A phenylalanine in a loop of the target, an archaeal polyketide cyclase, lay at the center of this site, where both chains of the starting antibody Fv met it. Every structure and binding effect described here came from a prediction model and is at best a reasonable guess, since nothing was measured.

Target sequence: MKSVTESCVVPKPYDVVFGFLSNFDNMPKWSTKFVQSIKTENGHTKAVTPFGEMFVRIDSDRKTGVIDIFAGPAKSEMSPAYMRIISFSNNSCGVTFTFFQWPHTTDQMWEMFCDWIKIEVGNIKKLFS

Starting heavy and light variable domains: VH: QVELVQSGAEVKKPGESLKISCKGSGYTFTRYSVGWVRQAPGKGLEWMGIIRLSDGNKRYSPSFQGQVTISADKSISTAYLQWSSLKASDTAMYYCATIPFFGTGFAYWGQGTLVTVSS VL: DIALTQPASVSGSPGQSITISCTGTSSDGKKIQFVSWYQQHPGKAPKLMIYDVNYRGSGVSNRFSGSKSGNTASLTISGLQAEDEADYYCSSSDVIEMSEVFGGGTKLTVL

Predicted structure:
């Protein structure tokens, strides 16, 4: 099972960065390869992606800096992406974004996702620079 | 077991309209994209276009843009290929085929619909 | 907009291995991406043999394998059998553009 982590350091306060990244409405501003647009139907949050419409759920915890992003074609069929925000003492923070190659993800699809994650973490760095 | 069943063979004259169908079964239809592929007699496969059933987004091959209409009715798990005015050069076998969610290959194929256009 | 080129025909004897090539060309430098291979017997619908360069379709014999080097994909059939005689098509998928393209096809003859 392959894994990838991309990371950056941004010169902005923890509460600003965490608040922005844990809010689904902001995903199109940084997750530009995966999220083309967003919508809410019957209280359910969905993203329009290159693979089609997906359910999205964000489970976050401000005390720990954990932002777990789940996406998939059904509520019972989601894959996680793991984000962590780390507060530094100089009003800056670290951002990590981690993916795993789950058993049904082919090697070529995995390589594409790795390229997307690099771009998207780069977007986060630009947004908070 | 995923299954695609296409409408029957058609014999038409130039200038007539035609709409052929592709009905899917055996899984959640909207988790797939449906593509249409032409094969003229004795010739190779040609991609005509595709519809992503989750959101209705479409893409046509440049060679077929404006020549046909691709559509779907999710309530009956059916995709369509439509001509407003057939030409003799439209004589061919037409296949529907599906790409699974997160997939990249046409995993399941219909049996084909033979369309014959003659004067 | 990428075009795929395959040899028109290939042949081999029972038990041998053969390879069918699929080379992408484009005016804008676009490369082949997610390559699939299809087998078509006369009068039948195509069958997915290989997807995403080297993954076998459901129920496909391990005698069929795929690879890619640069902008050329290859289908290798080992231990040729009479029933392998068919037309073979490669394709390239572009996930972002939702587009597909087929190669011109290769007729495999088993001597």
């Amino acid at each position: 099972m392959k894994s990838v982590t991309e990371s950056c350091v941004v010169p902005k306060p923890y509460d600003v960065v965490f608040g922005f990244l844990s809010n689904f409405d902001n995903m199109p501003k940084w997750s530009t390869k995966f999220v083309q647009s967003i919508k809410t139907e019957n209280g359910h949050t969905k993203a329009v992606t290159p693979f089609g419409e997906m359910f999205v759920r964000i489970d976050s915890d401000r005390k720990t800096g954990v932002i777990d992003i789940f996406a998939g074609p059904a509520k019972s069929e989601m894959s996680p992406a793991y984000m962590r925000i780390i507060s530094f003492s100089n009003n800056s923070c670290g951002v990590t974004f981690t993916f795993f190659q789950w058993p049904h993800t082919t090697d070529q699809m995995w390589e594409m996702f790795c390229d997307w994650i690099k771009i998207e973490v780069g977007n986060i760095k630009k947004l908070f620079s | 077991q995923v299954e695609l069943v296409q409408s029957g063979a058609e014999v038409k004259k130039p200038g007539e309209s035609l709409k052929i169908s592709c009905k899917g079964s055996g899984y959640t239809f909207t988790r797939y994209s449906v593509g249409w592929v032409r094969q003229a007699p004795g010739k190779g496969l040609e991609w005509m276009g595709i519809i992503r059933l989750s959101d209705g987004n479409k893409r046509y091959s440049p060679s077929f843009q404006g020549q046909v209409t691709i559509s779907a009715d999710k309530s009956i798990s059916t995709a369509y290929l439509q001509w407003s005015s057939l030409k003799a050069s439209d004589t061919a076998m037409y296949y529907c085929a599906t790409i699974p969610f997160f997939g990249t290959g046409f995993a399941y194929w219909g049996q084909g619909t033979l369309v014959t256009v003659s004067s | 907009d990428i075009a795929l080129t395959q040899p028109a025909s290939v042949s081999g004897s029972p038990g041998q291995s053969i390879t069918i090539s699929c080379t992408g060309t484009s005016s804008d430098g676009k490369k082949i991406q997610f390559v699939s291979w299809y087998q078509q017997h006369p009068g039948k619908a195509p069958k997915l043999m290989i997807y995403d360069v080297n993954y076998r379709g459901s129920g496909v014999s391990n005698r069929f394998s795929g690879s890619k080097s640069g902008n050329t994909a290859s289908l290798t059939i080992s231990g040729l059998q009479a029933e392998d005689e068919a037309d073979y098509y490669c394709s390239s998928s572009d996930v972002i553009e939702m587009s597909e393209v087929f190669g011109g096809g290769t007729k495999l003859t088993v001597l």

Numbering runs sequentially along each chain, not by an antibody scheme. That phenylalanine, target Phe51, touched heavy Arg52, Phe101 and Phe102 and light Val95. The heavy chain also reached target Pro73 and Glu77, while the light chain covered the mostly helical stretch from target Thr106 to Trp116.

## Round 1: heavy 28, 52 and 102

The mutations were heavy Thr28→Ile, Arg52→His and Phe102→Met. Thr28 had no steady target contact. Arg52 hydrogen-bonded to the backbone of target Pro50 and lay against Phe51 and Gly52, while Phe102 rested on target Phe51 and Met54.

Introducing these mutations greatly decreased the binder's predicted affinity relative to the start. The variant could not be placed reliably on the target, so no single mutation could be blamed.

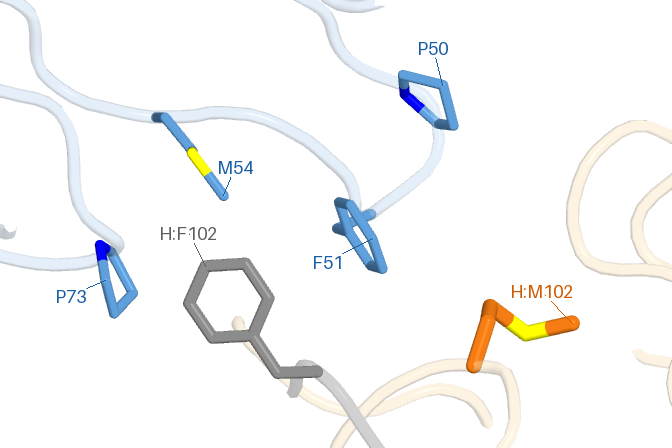
Heavy Phe102→Met laid onto the earlier pose, with the old side chain gray, the new one orange and target Pro50, Phe51, Met54 and Pro73 blue. Dashes in these pictures mark polar contacts in a single prediction; the discussion ignores those that don't recur across predictions.

## Round 2: heavy 52 and 101, light 96

Heavy Arg52→His was next combined with heavy Phe101→Met and light Ile96→Gln. Arg52 held the target's Pro50 loop, Phe101 touched target Phe51, Met54 and Pro73, and Ile96 touched target Pro50 and Trp116.

The set was predicted to be favorable for binding, and it became the best design so far. His52 bonded to the backbone of target Pro50 and Gly52, Met101 kept its predecessor's partners, and Gln96 bonded to the backbone of target Lys33. The added hydrogen bonds may have helped, though no mutation was tested alone.

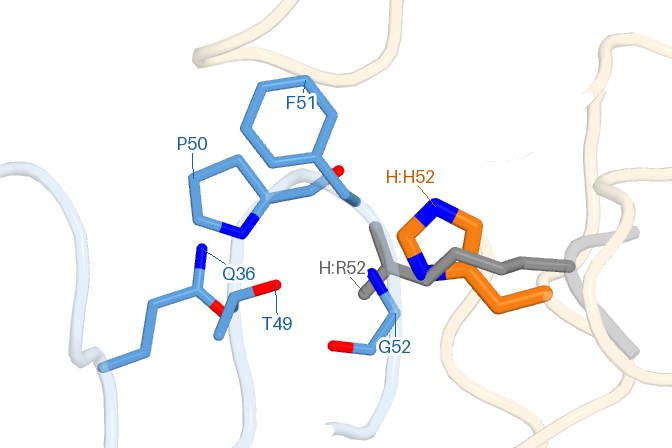
Heavy Arg52→His beside target Thr49, Pro50, Phe51 and Gly52.

## Round 3: heavy 34, 55 and 102

This round made heavy Val34→Ser, Asp55→Asn and Phe102→Met. Val34 had no lasting contact, Asp55 lay against target Glu53, and Phe102 covered target Phe51 and Met54.

With these mutations, computed binding came out far weaker than for the best design so far. No dependable pose emerged. A polar serine might have unsettled the packing beneath CDR-H1, but that was conjecture.

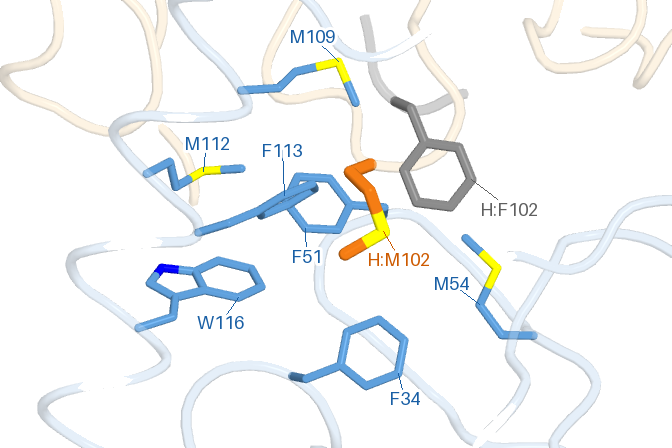
Heavy Phe102→Met among target Phe51, Met54, Met109, Met112 and Phe113.

## Round 4: heavy 55 and 102, light 93

Heavy Asp55→Asn and Phe102→Met were repeated, now with light Ser93→Ala. The heavy residues had the same partners as before, and Ser93 had no steady one.

In simulations of the complex, this variant was predicted to bind far less favorably than the best design so far. Its placement was too uncertain to explain the loss. Met102 had appeared in each loss up to this point, but never on its own.

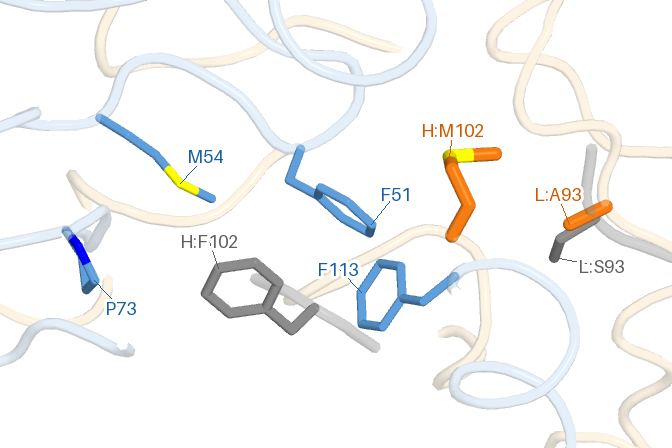
Heavy Phe102→Met and light Ser93→Ala overlaid on the earlier pose, with target Phe51, Met54, Pro73 and Phe113.

## Round 5: heavy 104, light 52 and 96

The mutations were heavy Thr104→Ser with light Asp52→Gly and Gln96→Tyr. Thr104 grazed target Met109, Asp52 hydrogen-bonded to target Thr106, and Gln96 bonded to the backbone of target Lys33.

For the modelled complex, this was a strongly affinity-reducing change. There was no trustworthy pose to inspect, although replacing the light chain's hydrogen-bonding side chains was a plausible cost.

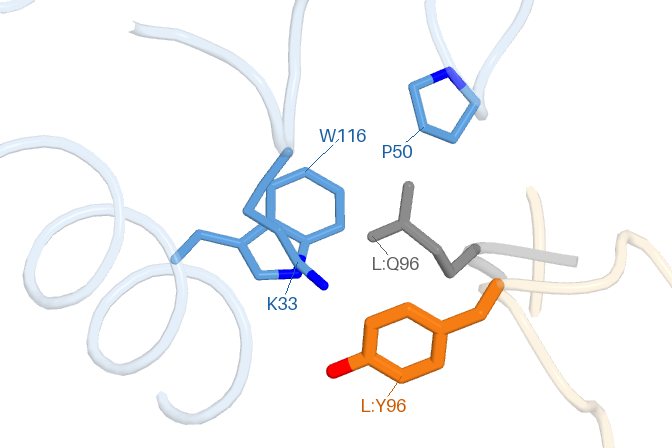
Light Gln96→Tyr overlaid on the earlier pose, with target Lys33, Pro50 and Trp116.

## Round 6: heavy 102 and 103, light 53

Heavy Phe102→Ile and Gly103→Ile came with light Val53→Gly. Phe102 sat on target Phe51 and Met54, Gly103 brushed target Met109, and Val53 leaned on target Gln108.

Introducing them decreased predicted affinity. Ile102 only skimmed target Met109, Ile103 found no steady partner, and Gly53 scarcely reached target Gln108. The backbone of light Gln33 gained a bond to that same glutamine, apparently too little compensation. Isoleucine, short and branched near the backbone, may have been unable to reach target Phe51 and Met54.

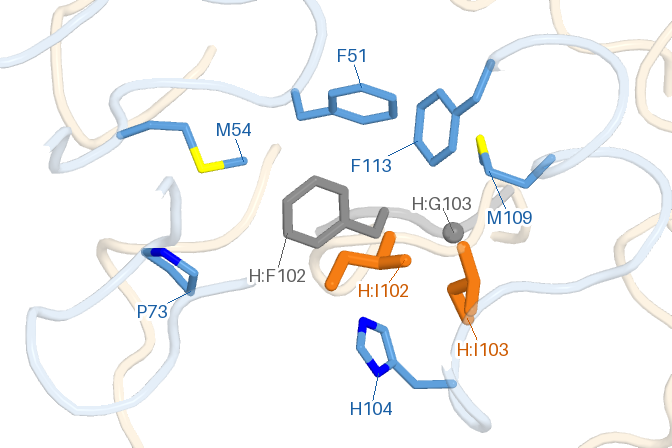
Heavy Phe102→Ile and Gly103→Ile with target Phe51, Met54, Met109 and Phe113.

## Round 7: heavy 54 and 55, light 96

This round made heavy Ser54→Tyr and Asp55→Tyr with light Gln96→Trp. Both heavy residues touched target Glu53, Ser54 bonding to its backbone, while Gln96 held target Lys33.

The combination was predicted to be highly unfavorable for binding. The complex had no well-defined arrangement. Large aromatic rings may have fitted poorly where smaller polar groups had approached the target backbone.

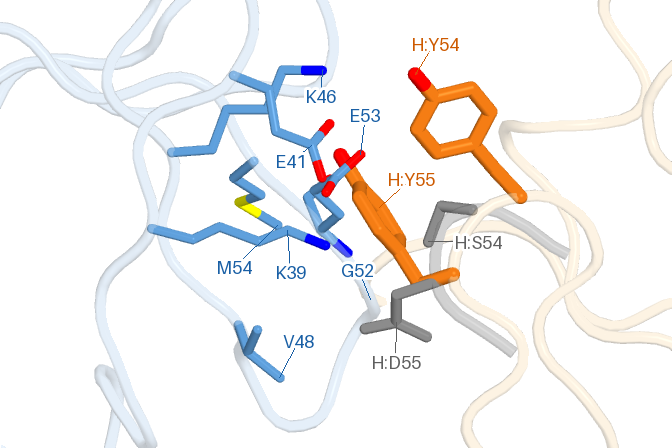
Heavy Ser54→Tyr and Asp55→Tyr overlaid on the earlier pose, with target Val48, Gly52, Glu53 and Met54.

## Round 8: light 34, 52 and 95

The mutations were light Phe34→Thr, Asp52→Glu and Val95→Pro. Phe34 covered target Gln108, Met109 and Met112, Asp52 bonded to target Thr106, and Val95 bridged target Phe51 and Met112.

With these, modelled binding came out much weaker than for the best design so far. No reliable pose showed why, but losing the ring that lay along the target helix was one possible cause.

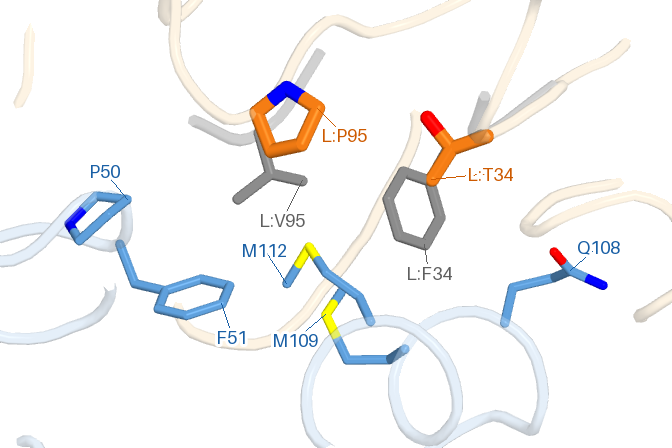
Light Val95→Pro and Phe34→Thr overlaid on the earlier pose, with target Phe51, Gln108, Met109 and Met112.

## Round 9: heavy 53, 102 and 105

Heavy Phe102→Met was joined by heavy Leu53→Asn and Gly105→Arg. Of the old residues, only Phe102 steadily touched the target, at Phe51 and Met54.

In simulations, this variant was predicted to bind more favorably than the round 2 design and replaced it as the best design so far. Met102 kept the old contacts and also reached target Phe113, as a flexible hydrophobic chain might. Asn53 and Arg105 made no steady contact. Since Met102 had also featured in large losses, its value probably depended on the accompanying residues, in a way the contacts did not reveal.

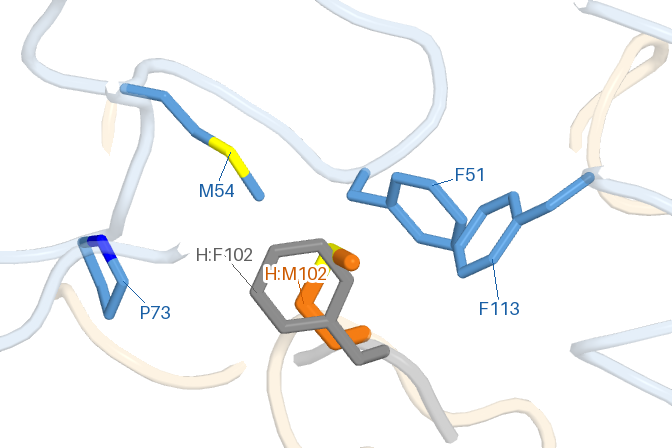
Heavy Phe102→Met with target Phe51, Met54, Pro73 and Phe113.

## Round 10: heavy 31, light 33 and 96

This round made heavy Arg31→Gly with light Gln33→Lys and Gln96→Ile. Arg31 touched target Pro73 and formed a salt bridge with Glu77. The Gln33 backbone bonded to target Gln108, and Gln96 now bonded to target Lys33 and Trp116.

Introducing these mutations lowered the expected affinity. Gly31 lost contact, light Lys33 only grazed target Gln108, and Ile96 returned to target Pro50 and Trp116. Light Tyr51 picked up target Thr106, but the lost salt bridge and hydrogen bonds probably outweighed the new packing.

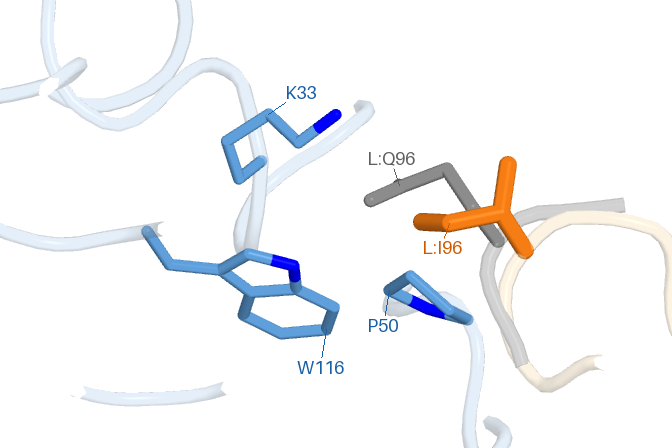
Light Gln96→Ile with target Lys33, Pro50 and Trp116.

## Round 11: heavy 54 and 55, light 95

Heavy Ser54→Gln and Asp55→Leu came with light Val95→Phe. The heavy pair lay on target Glu53, and Val95 nestled against target Phe51, Met112 and Trp116.

In the computed complex, this was a sharply affinity-reducing change. Gln54 still touched target Glu53 but lacked serine's backbone bond. Leu55 spread over target Val48, Gly52 and Glu53, and Phe95 traded target Trp116 for Met109. Heavy His52 also lost its bond to target Pro50 and its contact with Phe51, suggesting that the added bulk disturbed the fit against the loop.

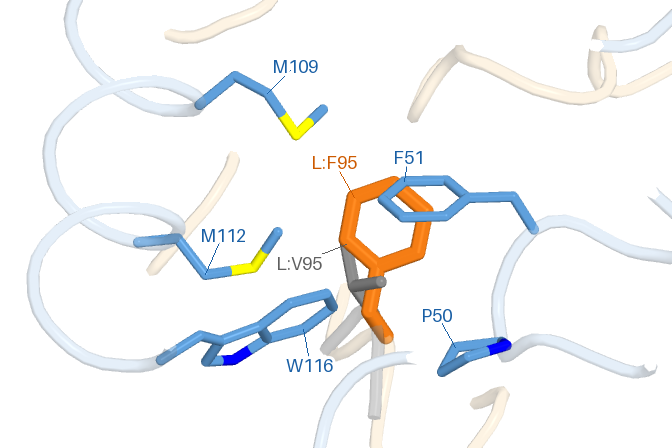
Light Val95→Phe with target Phe51, Met109, Met112 and Trp116.

## Round 12: heavy 52, 55 and 102

The mutations were heavy His52→Gln, Asp55→Leu and Met102→Leu. His52 bonded to target Pro50 and lay on Phe51 and Gly52. Asp55 touched target Glu53, and Met102 touched target Phe51, Met54 and Phe113.

The set was predicted to be unfavorable for binding. Gln52 kept the hydrogen bond without the packing, and Leu102 fell short of target Phe113. Leu55 again widened its contacts, which apparently did not make up for those losses.

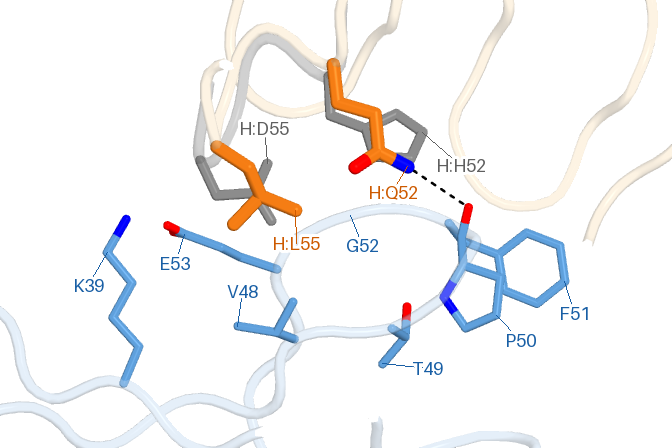
Heavy His52→Gln and Asp55→Leu with target Val48, Pro50, Phe51, Gly52 and Glu53.

## Round 13: heavy 52 and 102, light 96

Heavy His52→Arg and Met102→Phe restored starting residues, alongside light Gln96→Glu. His52 and Met102 both touched target Phe51, and Gln96 bonded to target Lys33 and Trp116.

With these mutations, predicted binding came out about equal to the best design so far, which was retained. Arg52 bonded to the backbone of target Thr49 and Pro50, Phe102 exchanged target Phe113 for Pro73, and Glu96 formed a salt bridge with target Lys33. Meanwhile heavy Ser54 lost target Glu53, and light Val95 lost target Trp116. Gains and losses may have cancelled.

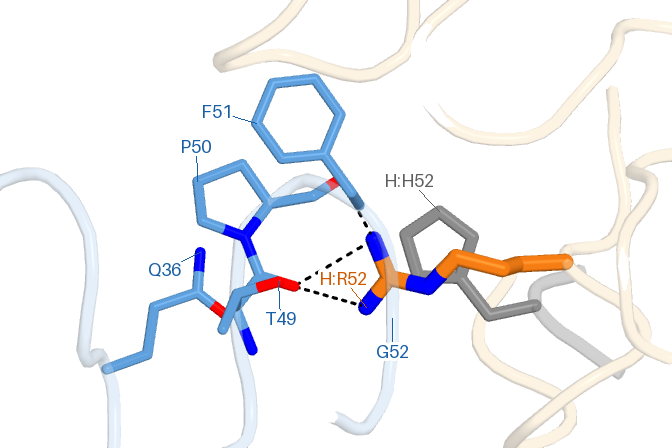
Heavy His52→Arg with target Thr49, Pro50, Phe51 and Gly52.

## Round 14: heavy 55, light 93 and 100

This round made heavy Asp55→Asn with light Ser93→Ala and Glu100→Thr. Asp55 rested on target Glu53, and neither light residue had a steady partner.

The variant was computed to bind more favorably than the round 9 design and became the best design so far. Asn55 stayed on target Glu53, while Ala93 and Thr100 remained without steady contacts. Light Gln96 settled against target Trp116, losing its bond to the Lys33 side chain but keeping the backbone one. Removing negative charge beside target Glu53 may have eased repulsion. However, Asn55 and Ala93 had both been in round 4's large loss, so any benefit seemed to depend on context.

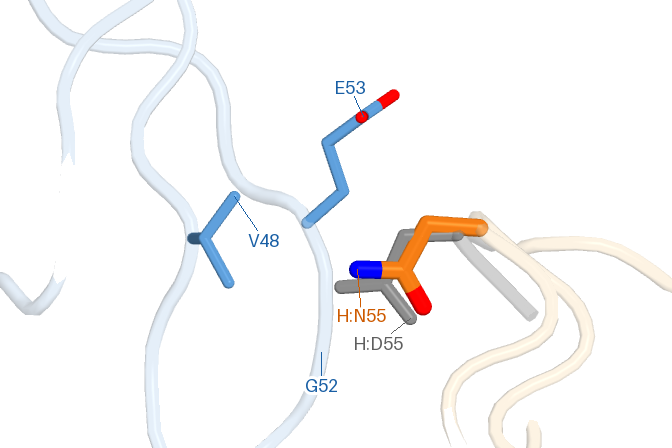
Heavy Asp55→Asn with target Val48, Gly52 and Glu53.

## Round 15: heavy 52 and 101, light 96

Heavy His52→Arg and Met101→Phe, with light Gln96→Ile, reversed round 2. His52 held the target's Pro50 loop, Met101 touched target Phe51, Met54 and Pro73, and Gln96 touched target Lys33 and Trp116.

For the modelled complex, the reversal was an affinity-reducing change. Arg52 bonded to the backbone of target Pro50 and Phe51, but Phe101 missed target Phe51 and Ile96 could not bond to target Lys33. As in round 13, heavy Ser54 let go of target Glu53, hinting that the longer arginine displaced it in these later designs, although the two had coexisted at the start.

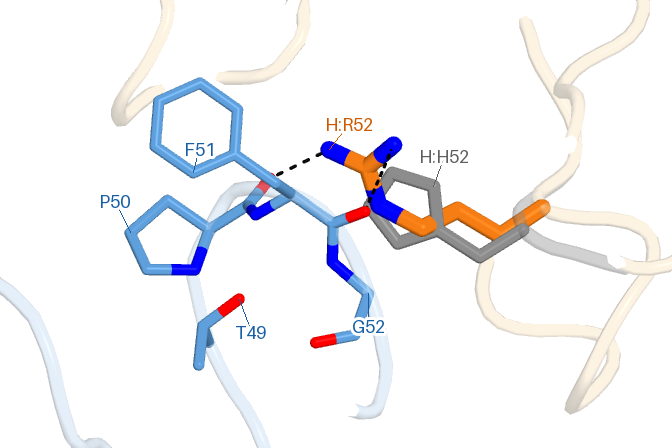
Heavy His52→Arg beside target Thr49, Pro50, Phe51 and Gly52.

## The resulting design

The round 14 design was the best overall, with a confidently modelled interface and far stronger predicted binding than the start. It carried heavy Arg52→His, Leu53→Asn, Asp55→Asn, Phe101→Met, Phe102→Met and Gly105→Arg, with light Ser93→Ala, Ile96→Gln and Glu100→Thr.

Its sequence: VH: QVELVQSGAEVKKPGESLKISCKGSGYTFTRYSVGWVRQAPGKGLEWMGIIHNSNGNKRYSPSFQGQVTISADKSISTAYLQWSSLKASDTAMYYCATIPMMGTRFAYWGQGTLVTVSS VL: DIALTQPASVSGSPGQSITISCTGTSSDGKKIQFVSWYQQHPGKAPKLMIYDVNYRGSGVSNRFSGSKSGNTASLTISGLQAEDEADYYCSSADVQEMSTVFGGGTKLTVL

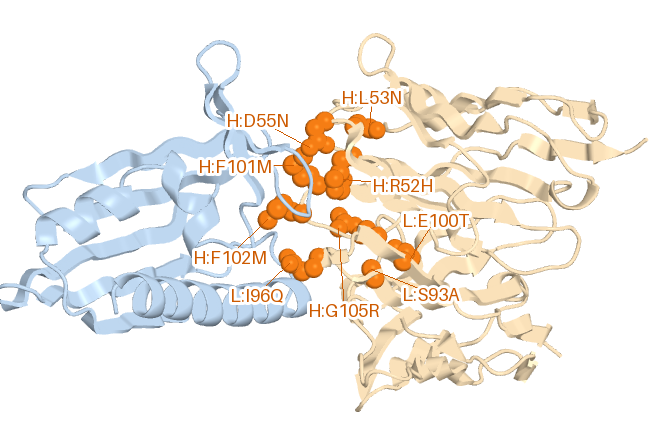
The whole final complex, with the target pale blue, the binder pale orange and side chains that differ from the start as orange spheres.

## What the predictions favored

The predictions favored hydrophobic cover over target Phe51 and Met54, best supplied by flexible methionines at heavy 101 and 102, which also reached target Pro73 and Phe113. Met102 succeeded only alongside heavy Asn53 and Arg105, so those are best kept together. Along the target helix, every leading design retained aromatic light Phe34 and compact light Val95. Light Asp52, Val53 and Tyr55 covered target Thr106 to Gln108.

Around that core, the predictions favored polar side chains bonding to the target backbone: heavy His52 to Pro50, heavy Ser54 to Glu53 and light Gln96 to Lys33. The best design also kept heavy Arg31 paired with target Glu77 and placed neutral heavy Asn55 beside target Glu53.

Changes to avoid, by the same predictions, were bulky or hydrophobic residues at heavy 54 and 55, aromatic rings at light 95 and 96, branched side chains at heavy 102, and glycine in place of a contacting residue. All were tried in combinations, so each preference remained an inference.